The starting design is a nanobody (VHH) modelled against a DUF3127 domain-containing protein from the PVC group. Its CDR3 loop lies across the target's strands, while CDR1, CDR2 and part of the framework gather around a protruding hairpin.

Target sequence: MAAIYEYTGVVEKVLQLQTFASGFTKRDVVMTDDVGAESKWPNHIAFTFKKDAASMLDTVREGQRAKIRFAIDGREWTNPQGQVKYFTDLTGLKIEVLNADGSSTEPVPAPAEPDFPEDAGAIDDMPF

Starting nanobody: EVQLVESGGGLVQPGGSLRLSCTTSTSIRRFLLVGWYRQAPGKQRELVASIDSDGDTSYADSMKGRFTISRDNARNTVFLEMNNLTTEDTAVYYCNAYEYISAGNVEQYWGQGTQVTVSS

Here is the predicted structure of the unmutated complex.
Amino acid sequence: MAAIYEYTGVVEKVLQLQTFASGFTKRDVVMTDDVGAESKWPNHIAFTFKKDAASMLDTVREGQRAKIRFAIDGREWTNPQGQVKYFTDLTGLKIEVLNADGSSTEPVPAPAEPDFPEDAGAIDDMPF
Amino acid sequence: EVQLVESGGGLVQPGGSLRLSCTTSTSIRRFLLVGWYRQAPGKQRELVASIDSDGDTSYADSMKGRFTISRDNARNTVFLEMNNLTTEDTAVYYCNAYEYISAGNVEQYWGQGTQVTVSS
Repeated sequence: MAAIYEYTGVVEKVLQLQTFASGFTKRDVVMTDDVGAESKWPNHIAFTFKKDAASMLDTVREGQRAKIRFAIDGREWTNPQGQVKYFTDLTGLKIEVLNADGSSTEPVPAPAEPDFPEDAGAIDDMPF
Repeated sequence: EVQLVESGGGLVQPGGSLRLSCTTSTSIRRFLLVGWYRQAPGKQRELVASIDSDGDTSYADSMKGRFTISRDNARNTVFLEMNNLTTEDTAVYYCNAYEYISAGNVEQYWGQGTQVTVSS
């Protein structure tokens, strides 16, 4: 299992959902530093929310402060001439919008809650 | 949606030259590799030349020395300069591009093709 990381920052841009011929879907969010627009060298970090995870960005707006849990994925691709290229992806697993008072706001779950008591385990809601 | 549009094909005499253009609807910097393939009647499609995002080129052995691939990032265009053409170069020439999407997924795009006819 890949290691899980966290990044906290400001939402710079929420890109539109992209759908490819294969049926693969993704949505990127670009994050920048928590230090505001006056940074000399601000980060512009794209996190990719794939397939069903893309819907987590539906309620995310530019300018919000948010925390992203993500994995680092390393991939290779061999072109038709046999040359190998390597890629690193930041795969978004969860995003949590932070309020100005430091509390988090999470989407309301679907109304159908289970009738059974919740398990005692402290499992984060990371369905990936 | 990514579109690749070829132009510059036509009729040319043996020994002549043509320059093909492939213009992309998006920034050409998005592509890992852009290349030219050709297909003559009754033959399989074959690679002619390719150029990657670093400007590194590759050529099929039979095109070596006669064809030159280049790119103009500002115009979102890849060129194929073809010299010393023979009747064996008669084919439909297709632009092809590969784009990295995510998680090991690479999308492939094809143009509609442009006809090159070498005839005396």

Numbering runs sequentially along each chain, without an antibody scheme. The binder's Leu32, Leu33, Tyr98 and Val106 surround the target's Trp77 on that hairpin, and further along CDR3, Ile101 rests on the target's Phe20 and Phe24. All structures and binding effects here are computed, and would need experiments to confirm them. Each round alters the parent sequence, meaning the best design up to that point.

## Round 1: Y100R

Y100R leaves predicted binding essentially unchanged. In CDR3, Tyr100 lies against the target's Phe87 and Asp89 and hydrogen bonds to the latter. Arginine keeps the Phe87 contact, forms a salt bridge with Asp89 and bonds to the backbone of Thr88. The pose shifts and other contacts come and go, with no net benefit, so tyrosine stays.

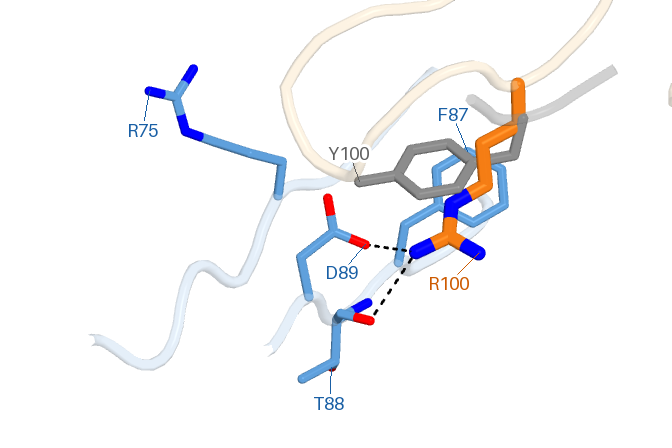
Y100R beside the target's Phe87, Thr88 and Asp89, with the old side chain gray, the new one orange and target residues blue. These views use one predicted model apiece and draw its polar contacts as dashes; the text counts only contacts that most of the models share.

## Round 2: Y98L+Y109S

The CDR3 pair Y98L+Y109S is computed to be unfavorable. Tyr98 normally sits against the target's Trp77 and Pro80, while Tyr109 only grazes its Phe20. The variant has no reliable pose and is dropped. Losing the ring beside Trp77 is a plausible cause, but the two changes cannot be separated.

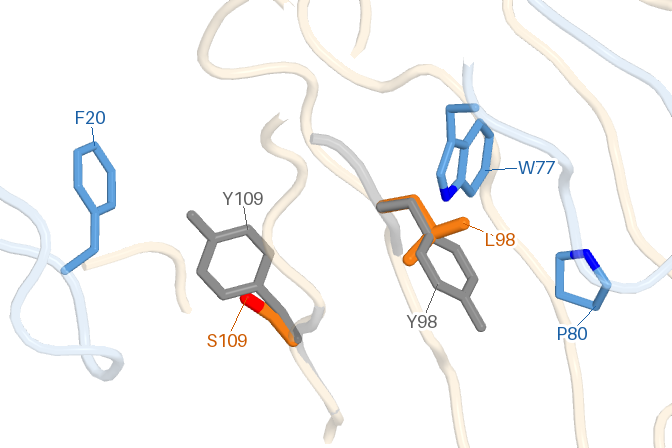
Y98L+Y109S laid onto the parent's pose, near the target's Phe20, Trp77 and Pro80.

## Round 3: I101V

With I101V, the modelled interaction holds steady. Like isoleucine, valine touches the target's Phe20 and Phe24 and makes a backbone hydrogen bond to Lys26. The shorter side chain no longer packs against Lys26, while the binder's Glu99 picks up contact with Phe20. The parent sequence is retained.

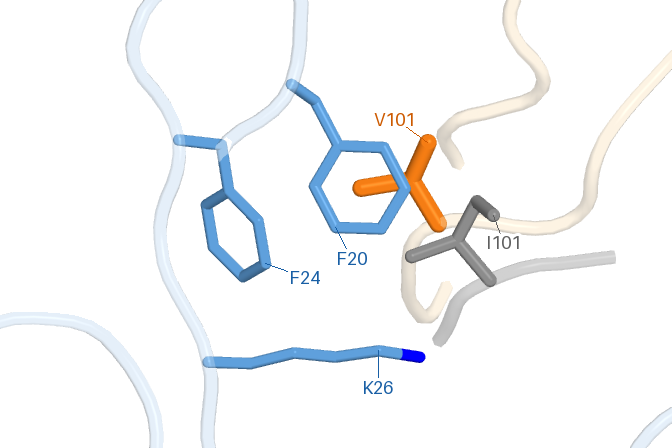
I101V among the target's Phe20, Phe24 and Lys26.

## Round 4: S58T

S58T makes no real difference to predicted binding. Serine and threonine at this CDR2 position both rest against the target's Gln81, at the hairpin's tip. The binder's Ser50 loses its hydrogen bond to Gln81 without evident cost, and the change is not adopted.

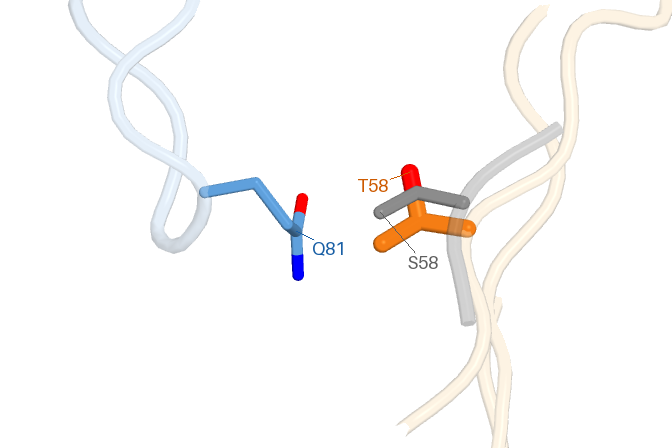
S58T next to the target's Gln81.

## Round 5: S58D+Y98V

Predicted binding is reduced by S58D+Y98V. The changes put a negative charge where Ser58 met the target's Gln81 and remove the ring that met Trp77 and Pro80. The variant cannot be placed with confidence and is discarded. Replacing Tyr98 with an aliphatic residue again accompanies a loss, though the aspartate may contribute.

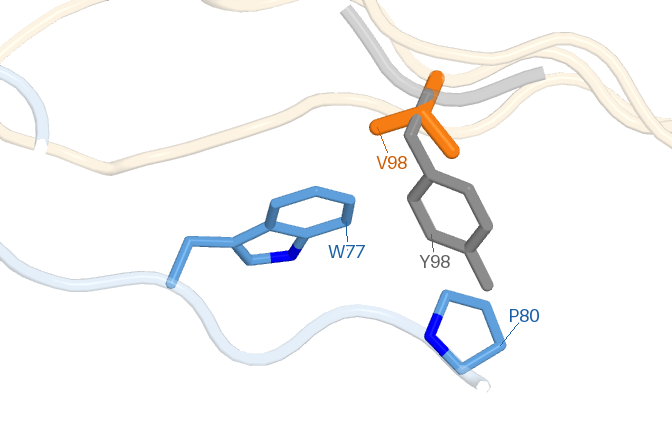
Y98V with the target's Trp77 and Pro80.

## Round 6: D52W+V106A

The modelled interaction gets stronger with D52W+V106A. In CDR2, Asp52 formed a salt bridge with the target's Lys85. Tryptophan instead spreads across Trp77, Asn79, Gln83 and Lys85 and hydrogen bonds to Gln83. The pose shifts, and the binder's Asp56 takes over the salt bridge. In CDR3, Ala106 still touches Trp77, as valine did.

Covering more of the hairpin while keeping Lys85 paired is a likely explanation, although neither change is tested alone. Both enter the parent sequence.

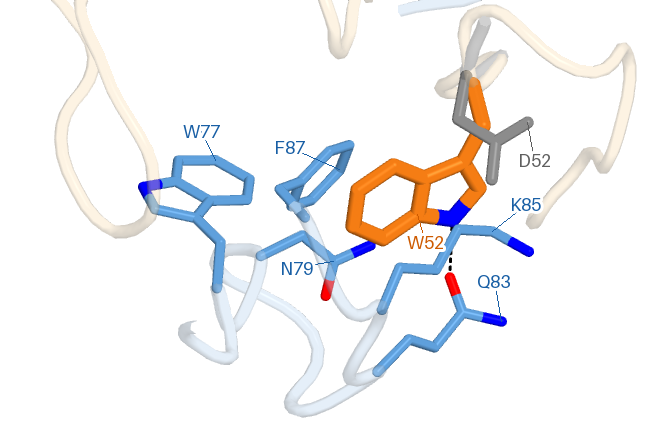
D52W with the old binder laid onto the new pose, beside the target's Trp77, Asn79, Gln83 and Lys85.

## Round 7: S50L

S50L is computed to be strongly unfavorable. In the current pose, this CDR2 serine only brushes the target's Asn79 and Gln81, yet leucine leaves the complex without a dependable pose. There may be too little room for a bulky, nonpolar group beside these polar residues. Serine stays.

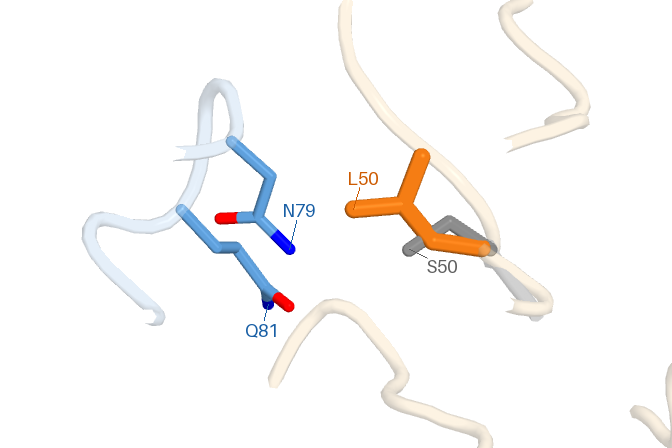
S50L near the target's Asn79 and Gln81.

## Round 8: Y100W

With Y100W, the modelled interaction gets weaker. Tryptophan contacts the target's Arg75, Phe87 and Asp89, a wider footprint than tyrosine's, but gives up the hydrogen bond to Asp89. Tyrosine and arginine both provide a polar partner for that carboxylate, which suggests the pairing matters more than extra surface. The change is rejected.

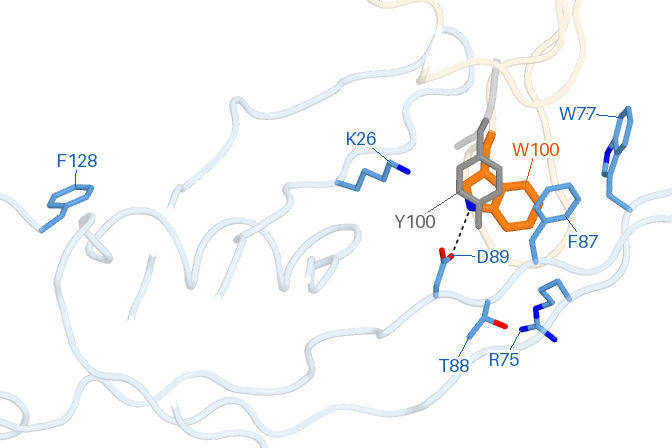
Y100W among target residues including Arg75, Phe87 and Asp89.

## Round 9: E99L

E99L brings a large improvement in predicted binding. Both glutamate and leucine at this CDR3 position lie against the target's Phe20, so the partner stays the same while the chemistry changes. A nonpolar side chain probably suits the ring better than a carboxylate, which is costly to shield from water. Elsewhere, the binder's Arg30 gains a hydrogen bond to the target's Gln18, and Ala103 loses touch with Asp73. Leu99 is carried forward.

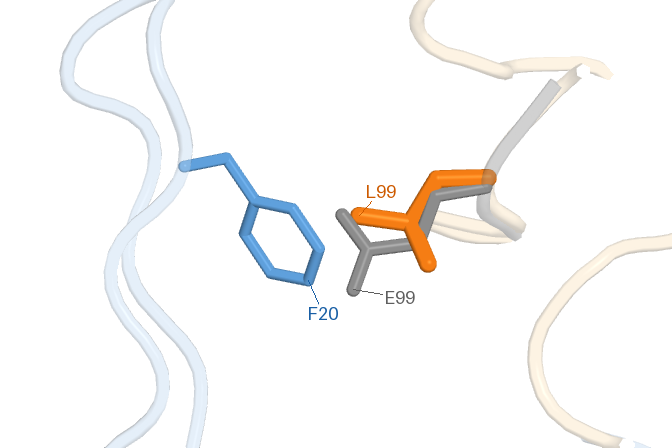
E99L against the target's Phe20.

## Round 10: D56L+L99F

Predicted binding falls sharply with D56L+L99F. Leucine at CDR2 position 56 cannot form aspartate's salt bridge with the target's Lys85 and hardly reaches that residue or Gln83. Phe99 keeps the contact with Phe20, and the binder's Ser53 gains one with Phe128. The lost charge pair is the most visible damage, but the larger ring at 99 could also fit poorly. Neither change is kept.

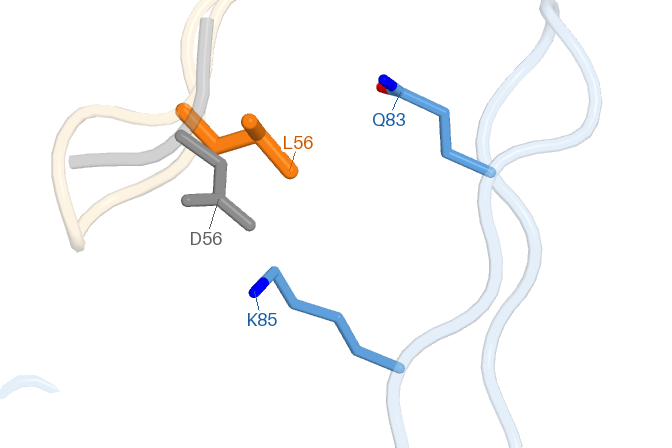
D56L near the target's Gln83 and Lys85.

## Round 11: Y100R

On the updated parent sequence, Y100R is again computed to be neutral. Arginine retains contact with the target's Phe87, pairs with Asp89 and bonds to the Thr88 backbone, but lacks the contact tyrosine now makes with Phe128. The gains and losses appear to cancel, and Tyr100 remains.

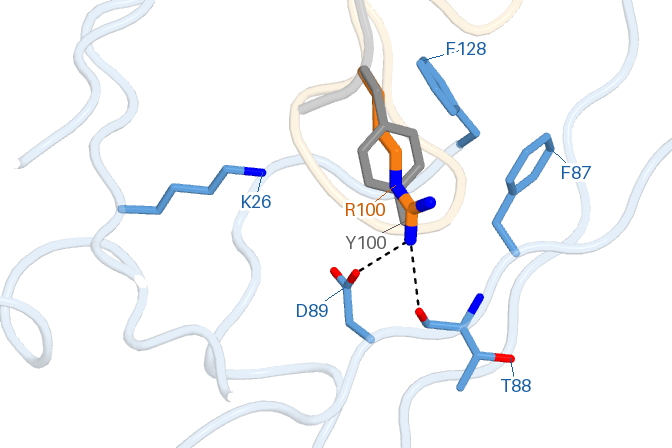
Y100R with the target's Phe87, Thr88, Asp89 and Phe128.

## Round 12: I101V

This time, I101V improves predicted binding. Valine and isoleucine both meet the target's Phe20 and Phe24 and keep the backbone bond to Lys26, so the contacts do not explain the gain. The change was neutral in round 3, suggesting that its value depends on the shifted pose or on neighbors such as Leu99. Val101 joins the parent sequence.

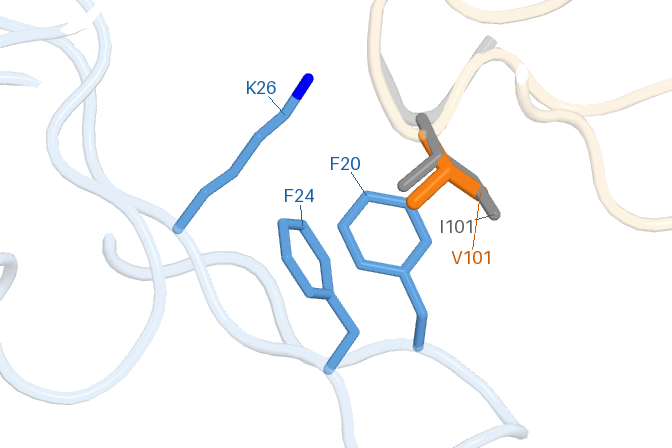
I101V beside the target's Phe20, Phe24 and Lys26.

## Round 13: S27M

The modelled interaction is about the same with S27M. In CDR1, Ser27 scarcely touches Asp119 in the target's acidic tail. Methionine reaches Asp124 and Asp125, and the binder's Arg29 gains contact with Pro127. Extra contact with a possibly flexible tail seems to be worth little, and the change is set aside.

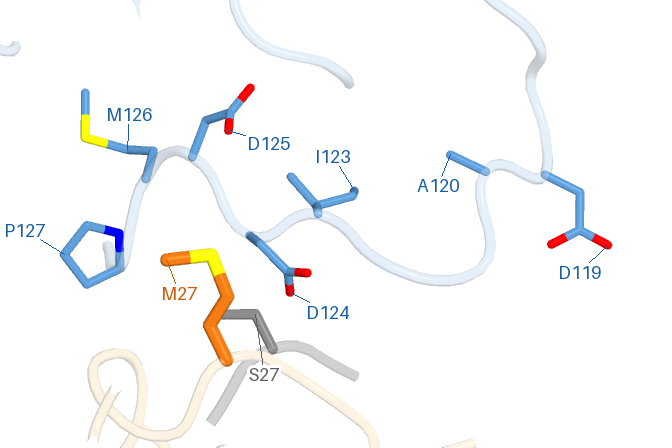
S27M along the target's tail, including Asp119, Asp124 and Asp125.

## Round 14: F31S+S58T

F31S+S58T greatly reduces predicted binding. Phe31 in CDR1 only skims the target's Phe128, and serine there makes no lasting contact. Thr58 gains a hydrogen bond to Gln83, but CDR3 loosens: Leu99 leaves the target's Phe20, Tyr100 leaves Phe128 and Ala103 leaves Phe87.

Since S58T was harmless on an earlier parent, suspicion falls on F31S, perhaps because the ring supports the binder's own loops. That remains an inference, and both changes are dropped.

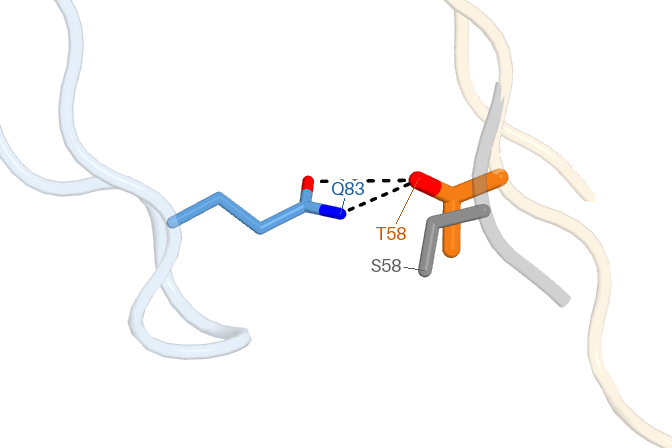
S58T next to the target's Gln83.

## Round 15: Y98F

Y98F leaves predicted binding where it was. Phenylalanine preserves the packing on the target's Trp77 and Pro80, while the binder's Ser27 gains contact with Asp124. The hydroxyl looks dispensable, and rounds 2 and 5 are consistent with the ring being what matters. Tyrosine is kept.

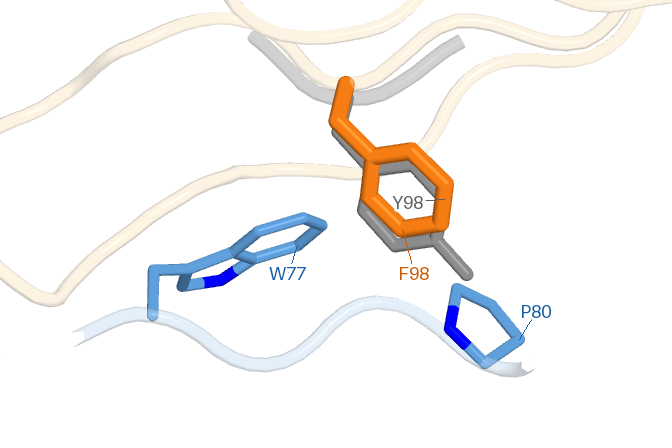
Y98F against the target's Trp77 and Pro80.

## Round 16: R29F

R29F has no appreciable computed effect. Arg29 in CDR1 lies against the target's Asp124 and Asp125, whereas phenylalanine finds no steady partner, and the binder's Tyr100 also loses contact with Phe128. As in round 13, the acidic tail appears to count for little. The parent sequence stands.

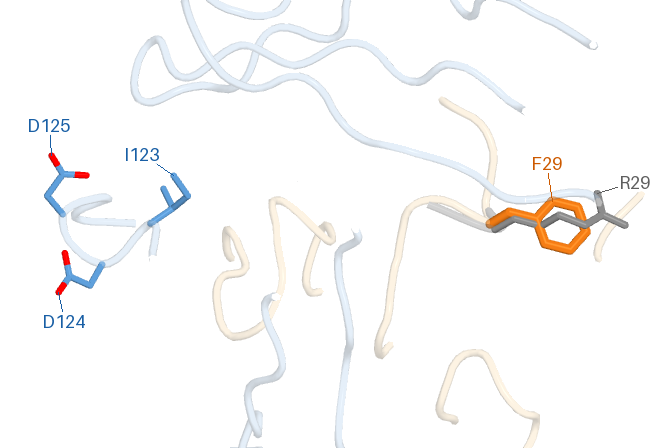
R29F near the target's Ile123, Asp124 and Asp125.

## Round 17: V101H

The modelled interaction gets much weaker with V101H. Histidine still touches the target's Phe20 and Phe24 and keeps the backbone bond to Lys26, but the nearby binder residue Ala103 loses contact with Phe87 and Thr88. A larger, more polar ring probably sits less well on this aromatic patch than valine or isoleucine and disturbs the loop. Valine stays.

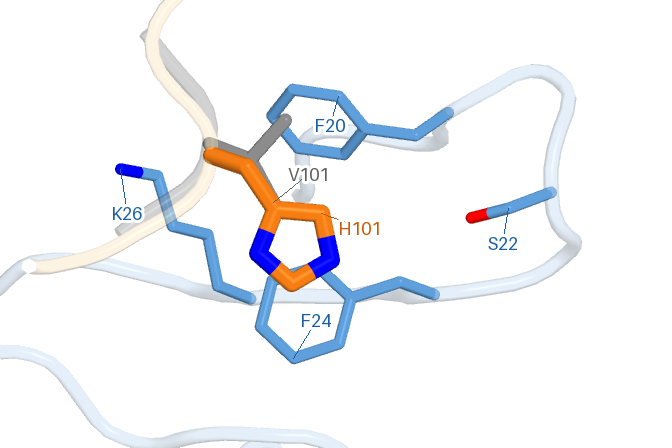
V101H among the target's Phe20, Ser22, Phe24 and Lys26.

## What this target wants

The best design overall carries D52W+E99L+I101V+V106A. Its predicted binding is far better than the starting design's, and its interface is modelled with confidence.

Final nanobody: EVQLVESGGGLVQPGGSLRLSCTTSTSIRRFLLVGWYRQAPGKQRELVASIWSDGDTSYADSMKGRFTISRDNARNTVFLEMNNLTTEDTAVYYCNAYLYVSAGNAEQYWGQGTQVTVSS

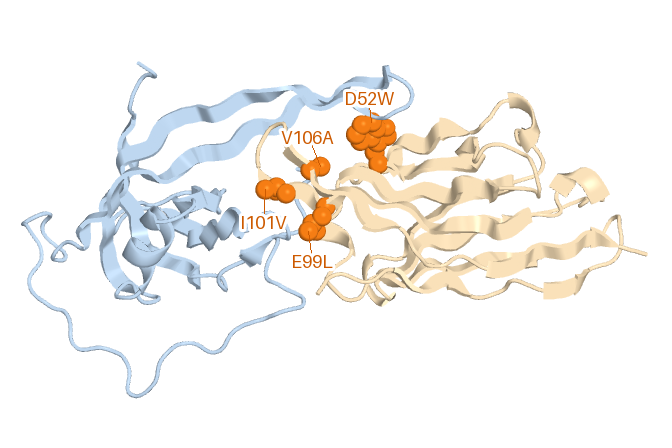
The final complex, with the target pale blue, the binder pale orange and side chains that differ from the start as orange spheres.

The predictions favor aliphatic side chains on the target's Phe20 and Phe24 patch: leucine at binder position 99 and valine at 101, whose backbone bonds to Lys26. Position 100 does best with a residue that both lies on the target's Phe87 and pairs with Asp89, either tyrosine or arginine.

Around the target's Trp77 hairpin, they favor an aromatic ring at 98, tryptophan at 52 together with alanine at 106, a small serine at 50, and an aspartate at 56 facing Lys85.

They argue against leucine at 50, tryptophan at 100, and glutamate at 99 or histidine at 101. On the less direct evidence of paired changes, it also looks wise to keep the binder's Phe31, Asp56 and ring at 98. Adding contacts to the target's acidic tail offers little predicted gain.